Biochemist: The target is a bacterial DUF3055 domain-containing protein: MIDMYLYDDDESAQVQFVGFVGEHSRYDLMLVQTNRHFGKTIVLNMQTNKFGIIGTDDLEEEGYIAHILGVSEIEGNEITAYLNEVIQ

The starting nanobody, numbered sequentially like the target, is: QVQLQESGGGLEQPGGSLRLSCATSGVTLPIFGIGWYRQAPGKQRELVATFILGSIRAYADFVEGRFTISRDNAKNTVYLQMNGLRPEDTAVYYCHALLPTGEEHSLDEYWGQGTQVTVSS

Here is the predicted structure of the unmutated complex.
Amino acid sequence: MIDMYLYDDDESAQVQFVGFVGEHSRYDLMLVQTNRHFGKTIVLNMQTNKFGIIGTDDLEEEGYIAHILGVSEIEGNEITAYLNEVIQ
Amino acid sequence: QVQLQESGGGLEQPGGSLRLSCATSGVTLPIFGIGWYRQAPGKQRELVATFILGSIRAYADFVEGRFTISRDNAKNTVYLQMNGLRPEDTAVYYCHALLPTGEEHSLDEYWGQGTQVTVSS
Repeated sequence: MIDMYLYDDDESAQVQFVGFVGEHSRYDLMLVQTNRHFGKTIVLNMQTNKFGIIGTDDLEEEGYIAHILGVSEIEGNEITAYLNEVIQ
Repeated sequence: QVQLQESGGGLEQPGGSLRLSCATSGVTLPIFGIGWYRQAPGKQRELVATFILGSIRAYADFVEGRFTISRDNAKNTVYLQMNGLRPEDTAVYYCHALLPTGEEHSLDEYWGQGTQVTVSS
């Protein structure tokens, strides 16, 4: 469980909604960047309602994106390729 | 049993204001996510504003500072203050909640029945 959603502090963040079609599927993601997570990006898969707090290290871990966002390994690779382009 | 009840919709003129309310029951705020989506005729449902990860306020780009999401946790109610209304804001506005499941990093979503907002010249 991530303790941050137990906080009652105000914070504003920019939300980016991304819909894209890969070779194997369509993806709908919500990306939220906040200083609370030390520069990591909160990624919600809007099709599976699964989320992760994802940094560049996580993108290098094989199978992590597929597992955390609730998609196949092939779909996870397509999402990872996209996230590598948008997460510093 | 989680229930979401919207109120505050109605007819307004361009430039006008409305305040939407979402009363929640069966859950105690704060929760993982709670906020507002809208659906205009012939369009897909789109996020307007939400609390996410408990306390982070997130807004869609088209809001352009005109709408403010707020909450009163003691009343289990979330609000959307809508200022500077435009005809393109005409839609059914839905309260939407995301709650953790028993599975790690998984959420259940819940929707209200919606409240109509109509902005006409």

Structural biologist: All structures and binding effects here are computed, so experiments could show something different.

Biochemist: What does the binder's Leu53Met + Ser55Arg + Leu107Thr do?

Structural biologist: In CDR2, Leu53 rests against target Met4 and Ile42, and Ser55 hydrogen-bonds to target Arg36. In CDR3, Leu107 lies against target Phe51 and shares a backbone hydrogen bond with Asn49. The mutant is expected to reduce affinity, and has no reliable pose. Arginine may repel Arg36, and threonine offers Phe51 less hydrophobic surface.

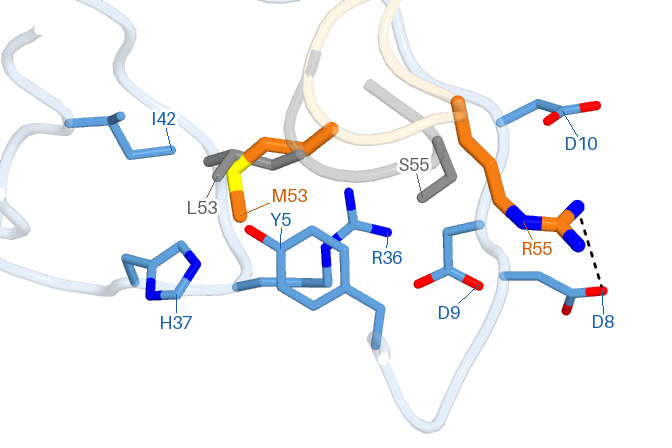
Leu53Met and Ser55Arg near target Arg36 and Ile42, with old side chains gray, new ones orange and target residues blue. The close-ups each come from a single predicted structure, whose polar contacts are dashed; some don't hold up in repeat predictions, and the text doesn't count them.

Biochemist: And Ser55Trp + Ser106Tyr + Leu107Phe?

Structural biologist: Ser55 and Leu107 have those same partners, while Ser106 hydrogen-bonds to target Lys50. Affinity is expected to fall, with no dependable placement. Three aromatic side chains may crowd spaces occupied by smaller ones.

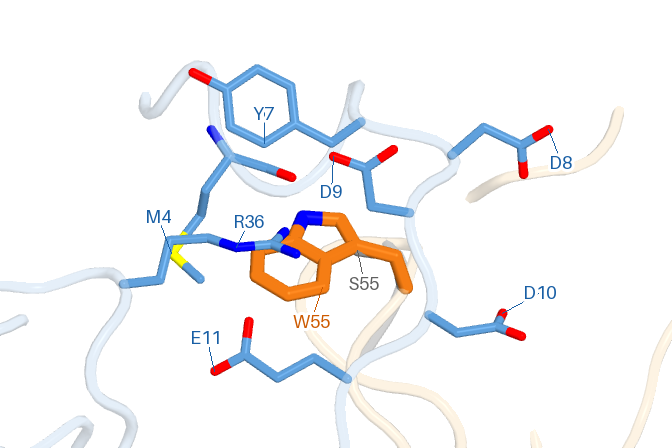
Ser55Trp overlaid on the earlier pose, near target Asp10 and Arg36.

Biochemist: What about Ser55Glu + Arg57Pro + Tyr59Arg, all in CDR2?

Structural biologist: Ser55 bonds to target Arg36, and Tyr59 grazes target Ala13 and Val15. Arg57 forms a salt bridge with target Asp10 and backbone hydrogen bonds with Glu11 and Ala13. Affinity is expected to stay about level, so the starting design remains the current lead. The pose shifts: Pro57 only brushes Glu11 and Arg59 has no lasting partner, but Glu55 forms a salt bridge with Arg36 and binder Ile52 meets target Val32. Gains and losses plausibly cancel.

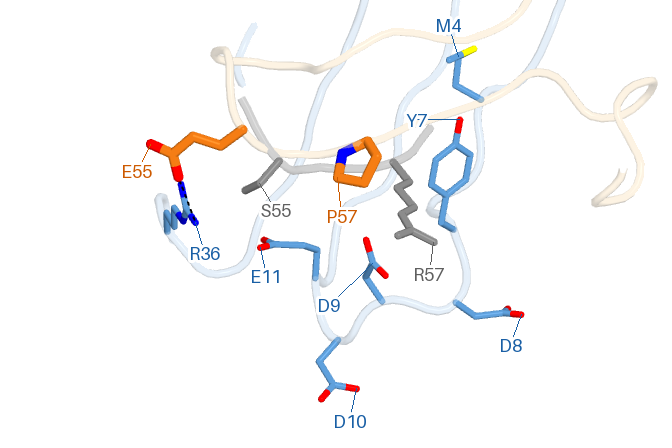
Arg57Pro and Ser55Glu with target Asp10, Glu11 and Arg36.

Biochemist: How does Phe32Asp + Arg57Tyr + His105Tyr fare?

Structural biologist: Phe32 in CDR1 leans on target Phe51, and Arg57 pairs with target Asp10. His105 in CDR3 hydrogen-bonds to the Phe51 backbone and touches that residue and target Ile68. The combination is expected to reduce affinity, leaving the pose uncertain. A charge beside the hydrophobic Phe51 is one suspect.

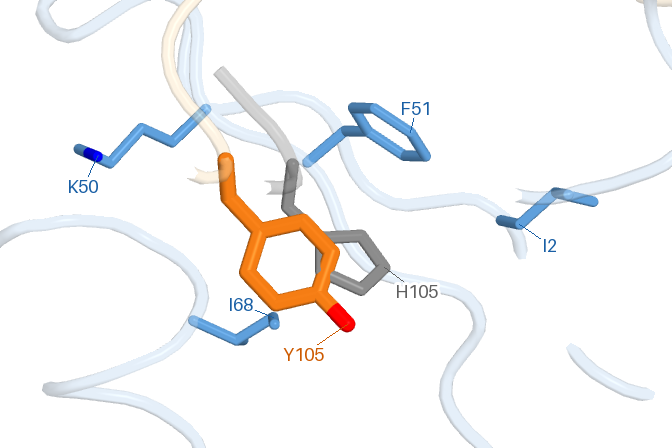
His105Tyr superimposed on the earlier pose, beside target Phe51 and Ile68.

Biochemist: And Pro30Ser + Leu107Asp + Glu109Ser?

Structural biologist: Pro30 in CDR1 skims target Tyr5, Glu109 in CDR3 skims target Asn49, and Leu107 covers target Phe51. Reduced affinity is expected, and no convincing complex emerges. Leu107 has the most contact to lose, and aspartate is probably a poor partner for an aromatic ring.

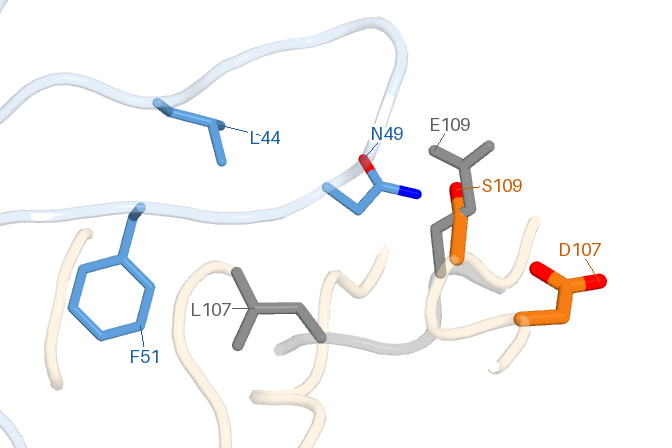
Leu107Asp and Glu109Ser placed on the earlier pose, with target Leu44, Asn49 and Phe51.

Biochemist: What happens with Phe32Asp + Gly54Ala + Leu98Trp?

Structural biologist: Phe32 contacts target Phe51. Gly54 in CDR2 lightly touches target Tyr5, as Leu98 in CDR3 does target Leu44 and Asn49. This is expected to reduce affinity, and the pose is unresolved. Aspartate again replaces a hydrophobic ring, though tryptophan's bulk could also matter.

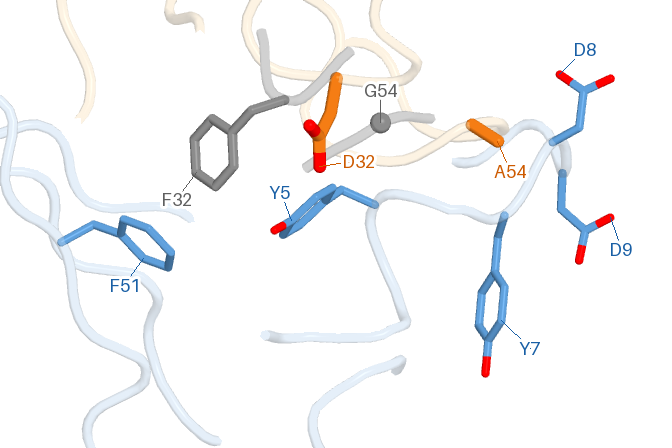
Phe32Asp and Gly54Ala overlaid on the earlier pose, near target Tyr5 and Phe51.

Biochemist: And Gly54Phe + Glu103Met + His105Ile?

Structural biologist: Gly54 grazes target Tyr5, Glu103 in CDR3 grazes target Lys50, and His105 bonds to the backbone of target Phe51. Affinity is expected to drop, without a trustworthy pose. Branched isoleucine might disturb that backbone pairing, or phenylalanine might not fit at 54.

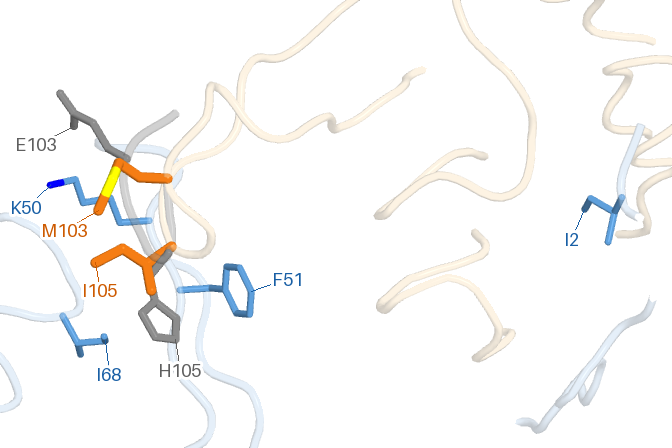
His105Ile and Glu103Met with target Lys50, Phe51 and Ile68.

Biochemist: What does Phe32Val + Leu107Ile give?

Structural biologist: Both original residues lie against target Phe51. The pair is expected to reduce affinity, and the binder finds no clear seat. Both replacements are hydrophobic but branch close to the backbone, which suggests that shape and reach matter here too.

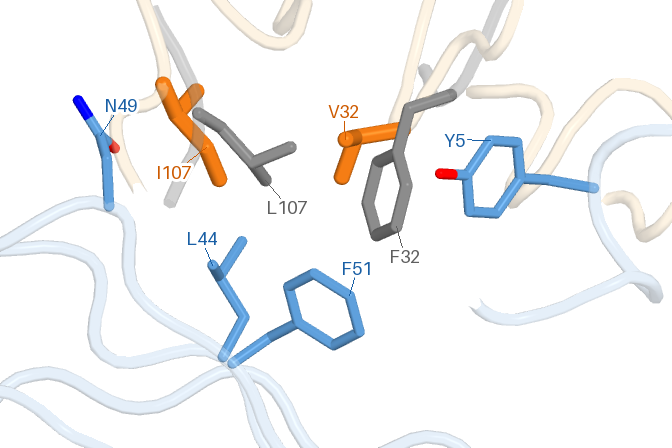
Leu107Ile and Phe32Val superimposed on the earlier pose, near target Asn49 and Phe51.

Biochemist: And Ile52Val + Pro100Leu?

Structural biologist: Neither Ile52 in CDR2 nor Pro100 in CDR3 has a steady target partner. The mutant is expected to enhance affinity and becomes the current lead. In a shifted pose, Val52 meets target Met30, and Leu100 reaches target Leu6 and Phe51. CDR1 also engages, with Val27 against target Met4 and Ile31 hydrogen-bonded to its backbone, while binder Ile34 touches target Tyr5. Broader hydrophobic contact probably helps.

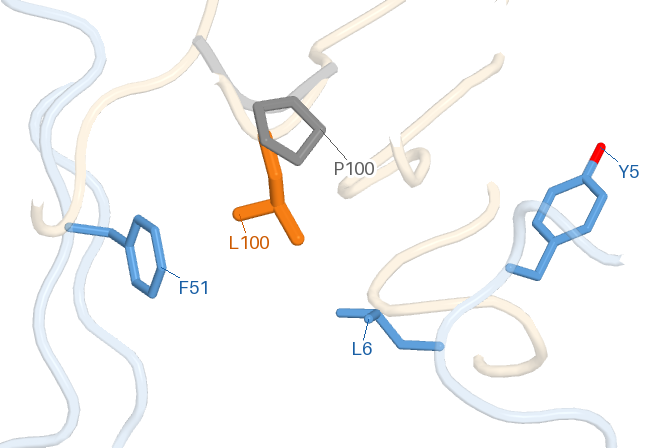
Pro100Leu with target Tyr5, Leu6 and Phe51.

Biochemist: On that background, what about Gly54Ile + Leu100Ala?

Structural biologist: Gly54 brushes target Tyr5 and Tyr7, and Leu100 sits against target Leu6 and Phe51. Affinity is expected to fall sharply, with no reliable pose. Alanine is probably too short to keep leucine's contacts, although Ile54 may contribute.

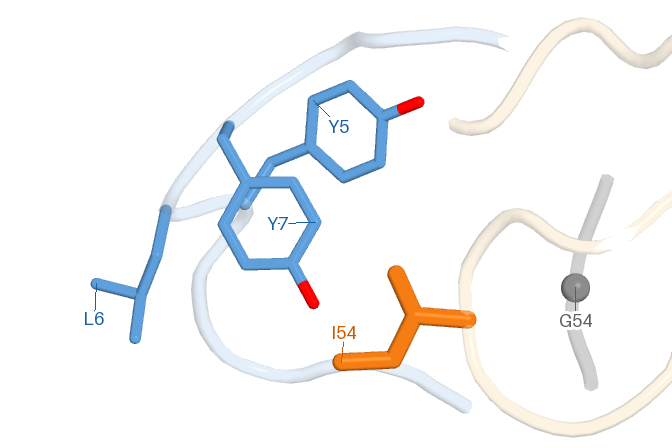
Gly54Ile beside target Tyr5, Leu6 and Tyr7.

Biochemist: And Gly54Ala + Arg57Gln + Leu98Val?

Structural biologist: All three make only glancing contact: Gly54 with target Tyr5 and Tyr7, Arg57 now with Asp10, and Leu98 with Leu44 and Asn49. The mutant is expected to reduce affinity greatly, and cannot be placed with confidence. Such light contacts don't explain the loss.

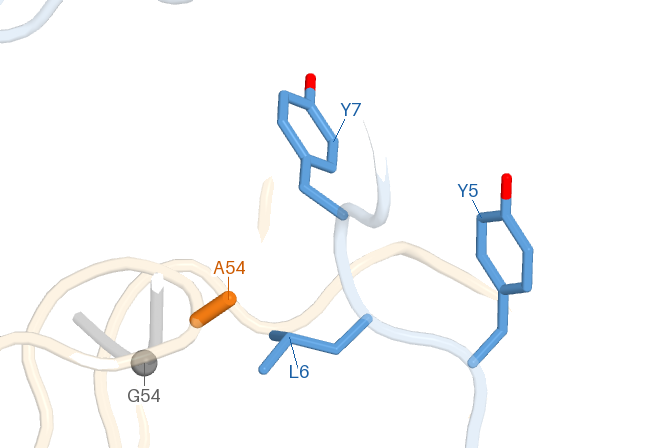
Gly54Ala near target Tyr5, Leu6 and Tyr7.

Biochemist: How about Gly33Leu + Gly54Val?

Structural biologist: Gly33 in CDR1 has no consistent partner, and Gly54 skims target Tyr5 and Tyr7. Enhanced affinity is expected, making this the current lead. Leu33 grazes target Leu44, while Val54 makes no lasting contact. The pose moves, bringing binder Phe32 onto target Met30 and Val52 onto target Val15, but binder Val27 and Ile31 lose their hold on target Met4 and Tyr5. The benefit may come from this reseating, and position 54 evidently can accept a side chain.

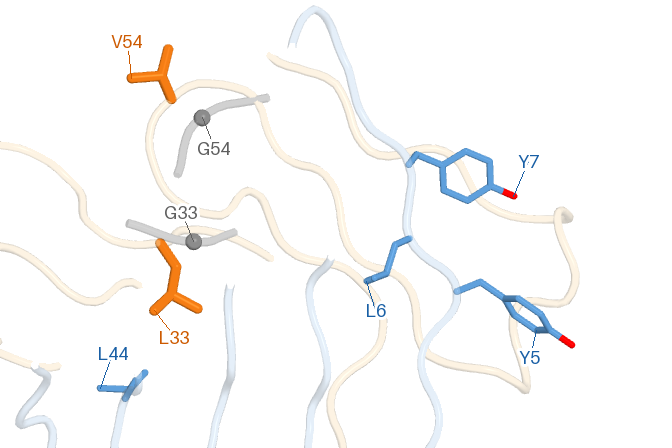
Gly54Val and Gly33Leu with target Tyr5, Tyr7 and Leu44.

Biochemist: What follows from Val54Gly + Ala58Gln + Leu99Ile?

Structural biologist: Ala58 in CDR2 touches target Val15 and Phe17, whereas Val54 and CDR3's Leu99 have no steady partners. This is expected to enhance affinity, and takes over as the current lead. Gln58 keeps alanine's contacts, Gly54 again brushes target Tyr5 and Tyr7, and Ile99 stays unengaged. Binder Val52 leaves Val15, but Ile31 regains its backbone bond to target Met4, and Leu53 settles against target Leu6 and Val32. Glycine's flexibility might let CDR2 fit better, though no edit can be credited alone.

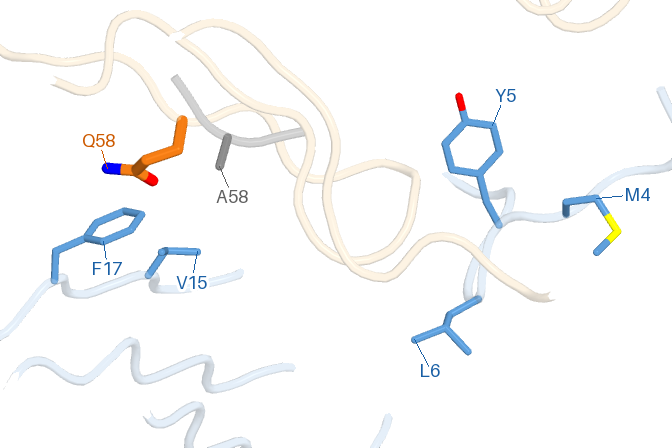
Ala58Gln with target Val15 and Phe17.

Biochemist: And Val52Ser + Leu107Ile?

Structural biologist: Val52 rests on target Met30. Leu107 contacts target Asn49 and Phe51, and keeps its backbone bond to Asn49. A large reduction in affinity is expected, with no dependable pose. Serine likely suits methionine poorly, and isoleucine's different branching may spoil the fit at 107.

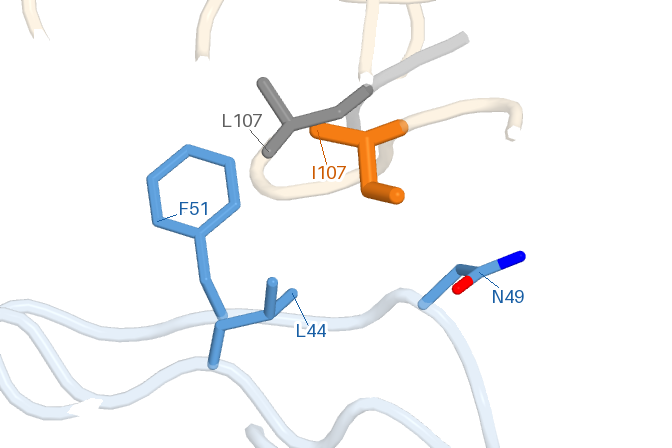
Leu107Ile beside target Leu44, Asn49 and Phe51.

Biochemist: What about Pro30Asp + Phe32Asp?

Structural biologist: Pro30 now lies against target Met4 and Leu6, and Phe32 nestles among target Met30, Ile42, Leu44 and Phe51. These edits are expected to reduce affinity steeply, leaving the placement unclear. Burying carboxylates in such hydrophobic surroundings would probably cost their hydration with little in return.

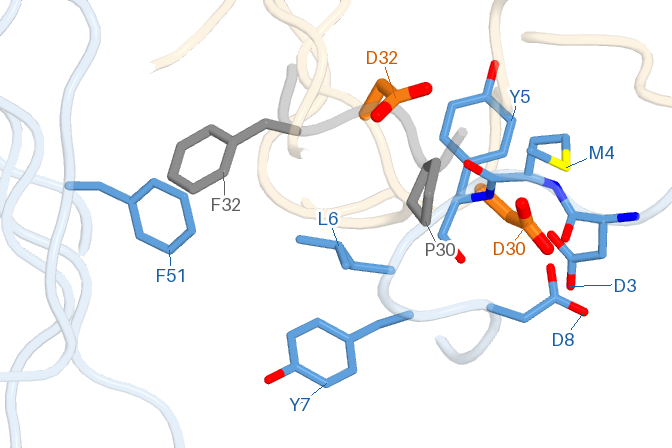
Phe32Asp and Pro30Asp overlaid on the earlier pose, near target Met4, Leu6 and Phe51.

Biochemist: And Arg57Met + Glu104Pro + His105Gly?

Structural biologist: Arg57 and CDR3's Glu104 have no steady partners here. His105 hydrogen-bonds to the backbone of target Phe51 and touches target Ile68. The mutant is expected to enhance affinity and becomes the current lead. Gly105 keeps the backbone-to-backbone bond, while Met57 and Pro104 make no lasting contact. Binder Ile56 gains target Val15, and Ser106 loses its bond to target Lys50. Proline and glycine may favor a suitable loop shape, but the contacts alone don't account for the gain.

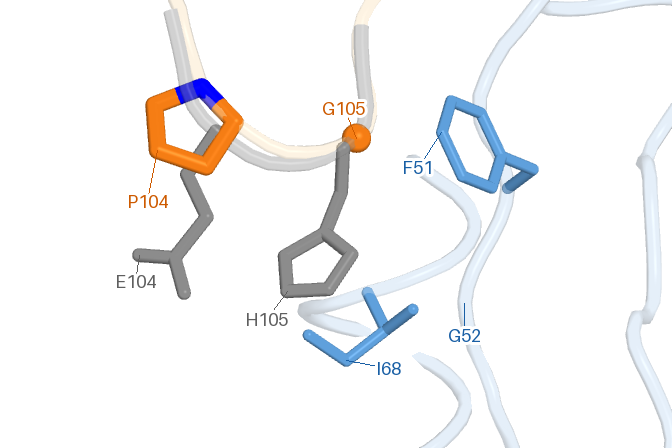
His105Gly and Glu104Pro with target Phe51, Gly52 and Ile68.

Biochemist: Which design is best overall?

Structural biologist: That last one, which carries Gly33Leu + Ile52Val + Arg57Met + Ala58Gln + Leu99Ile + Pro100Leu + Glu104Pro + His105Gly. It has a confidently predicted interface and is expected to enhance affinity greatly over the start: QVQLQESGGGLEQPGGSLRLSCATSGVTLPIFLIGWYRQAPGKQRELVATFVLGSIMQYADFVEGRFTISRDNAKNTVYLQMNGLRPEDTAVYYCHALILTGEPGSLDEYWGQGTQVTVSS

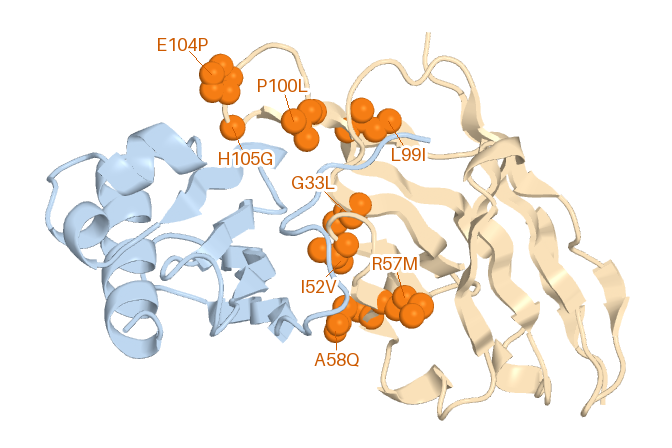
The whole final complex, with the target pale blue, the binder pale orange and side chains that differ from the start as orange spheres.

Biochemist: So what does this target want from a binder?

Structural biologist: The predictions favor broad hydrophobic contact held by backbone hydrogen bonds. Binder Phe32 is central, sitting among target Met4, Met30, Ile42, Leu44 and Phe51. Around it, aliphatic side chains suit the surface: Leu33 and Val52 against target Met30, Leu53 against Met4, Leu6 and Val32, and Leu100 against Met4. Binder Leu47, Ile56 and Gln58 cover target Val15 and Phe17.

On one side, binder Gly105 and Leu107 pair with the backbone of target Phe51 and Asn49, and only 107 appears to need a side chain. On the other, binder Pro30 and Ile31 hold the target's N-terminus, with Ile31 bonded to the backbone of Ile2 and Met4. Framework residues Arg71, Asn73, Asn76 and Val78 surround target Met1, and Arg71 forms a salt bridge with target Asp3.

The predictions argue against replacing Phe32 or Leu107, even with other hydrophobic residues, and against aspartate at 30, serine at 52 or alanine at 100. Since every mutant combines edits, these warnings are inferences. The early salt bridge from Arg57 looks dispensable, and the favored designs keep the hydrophobic center covered and free of charge.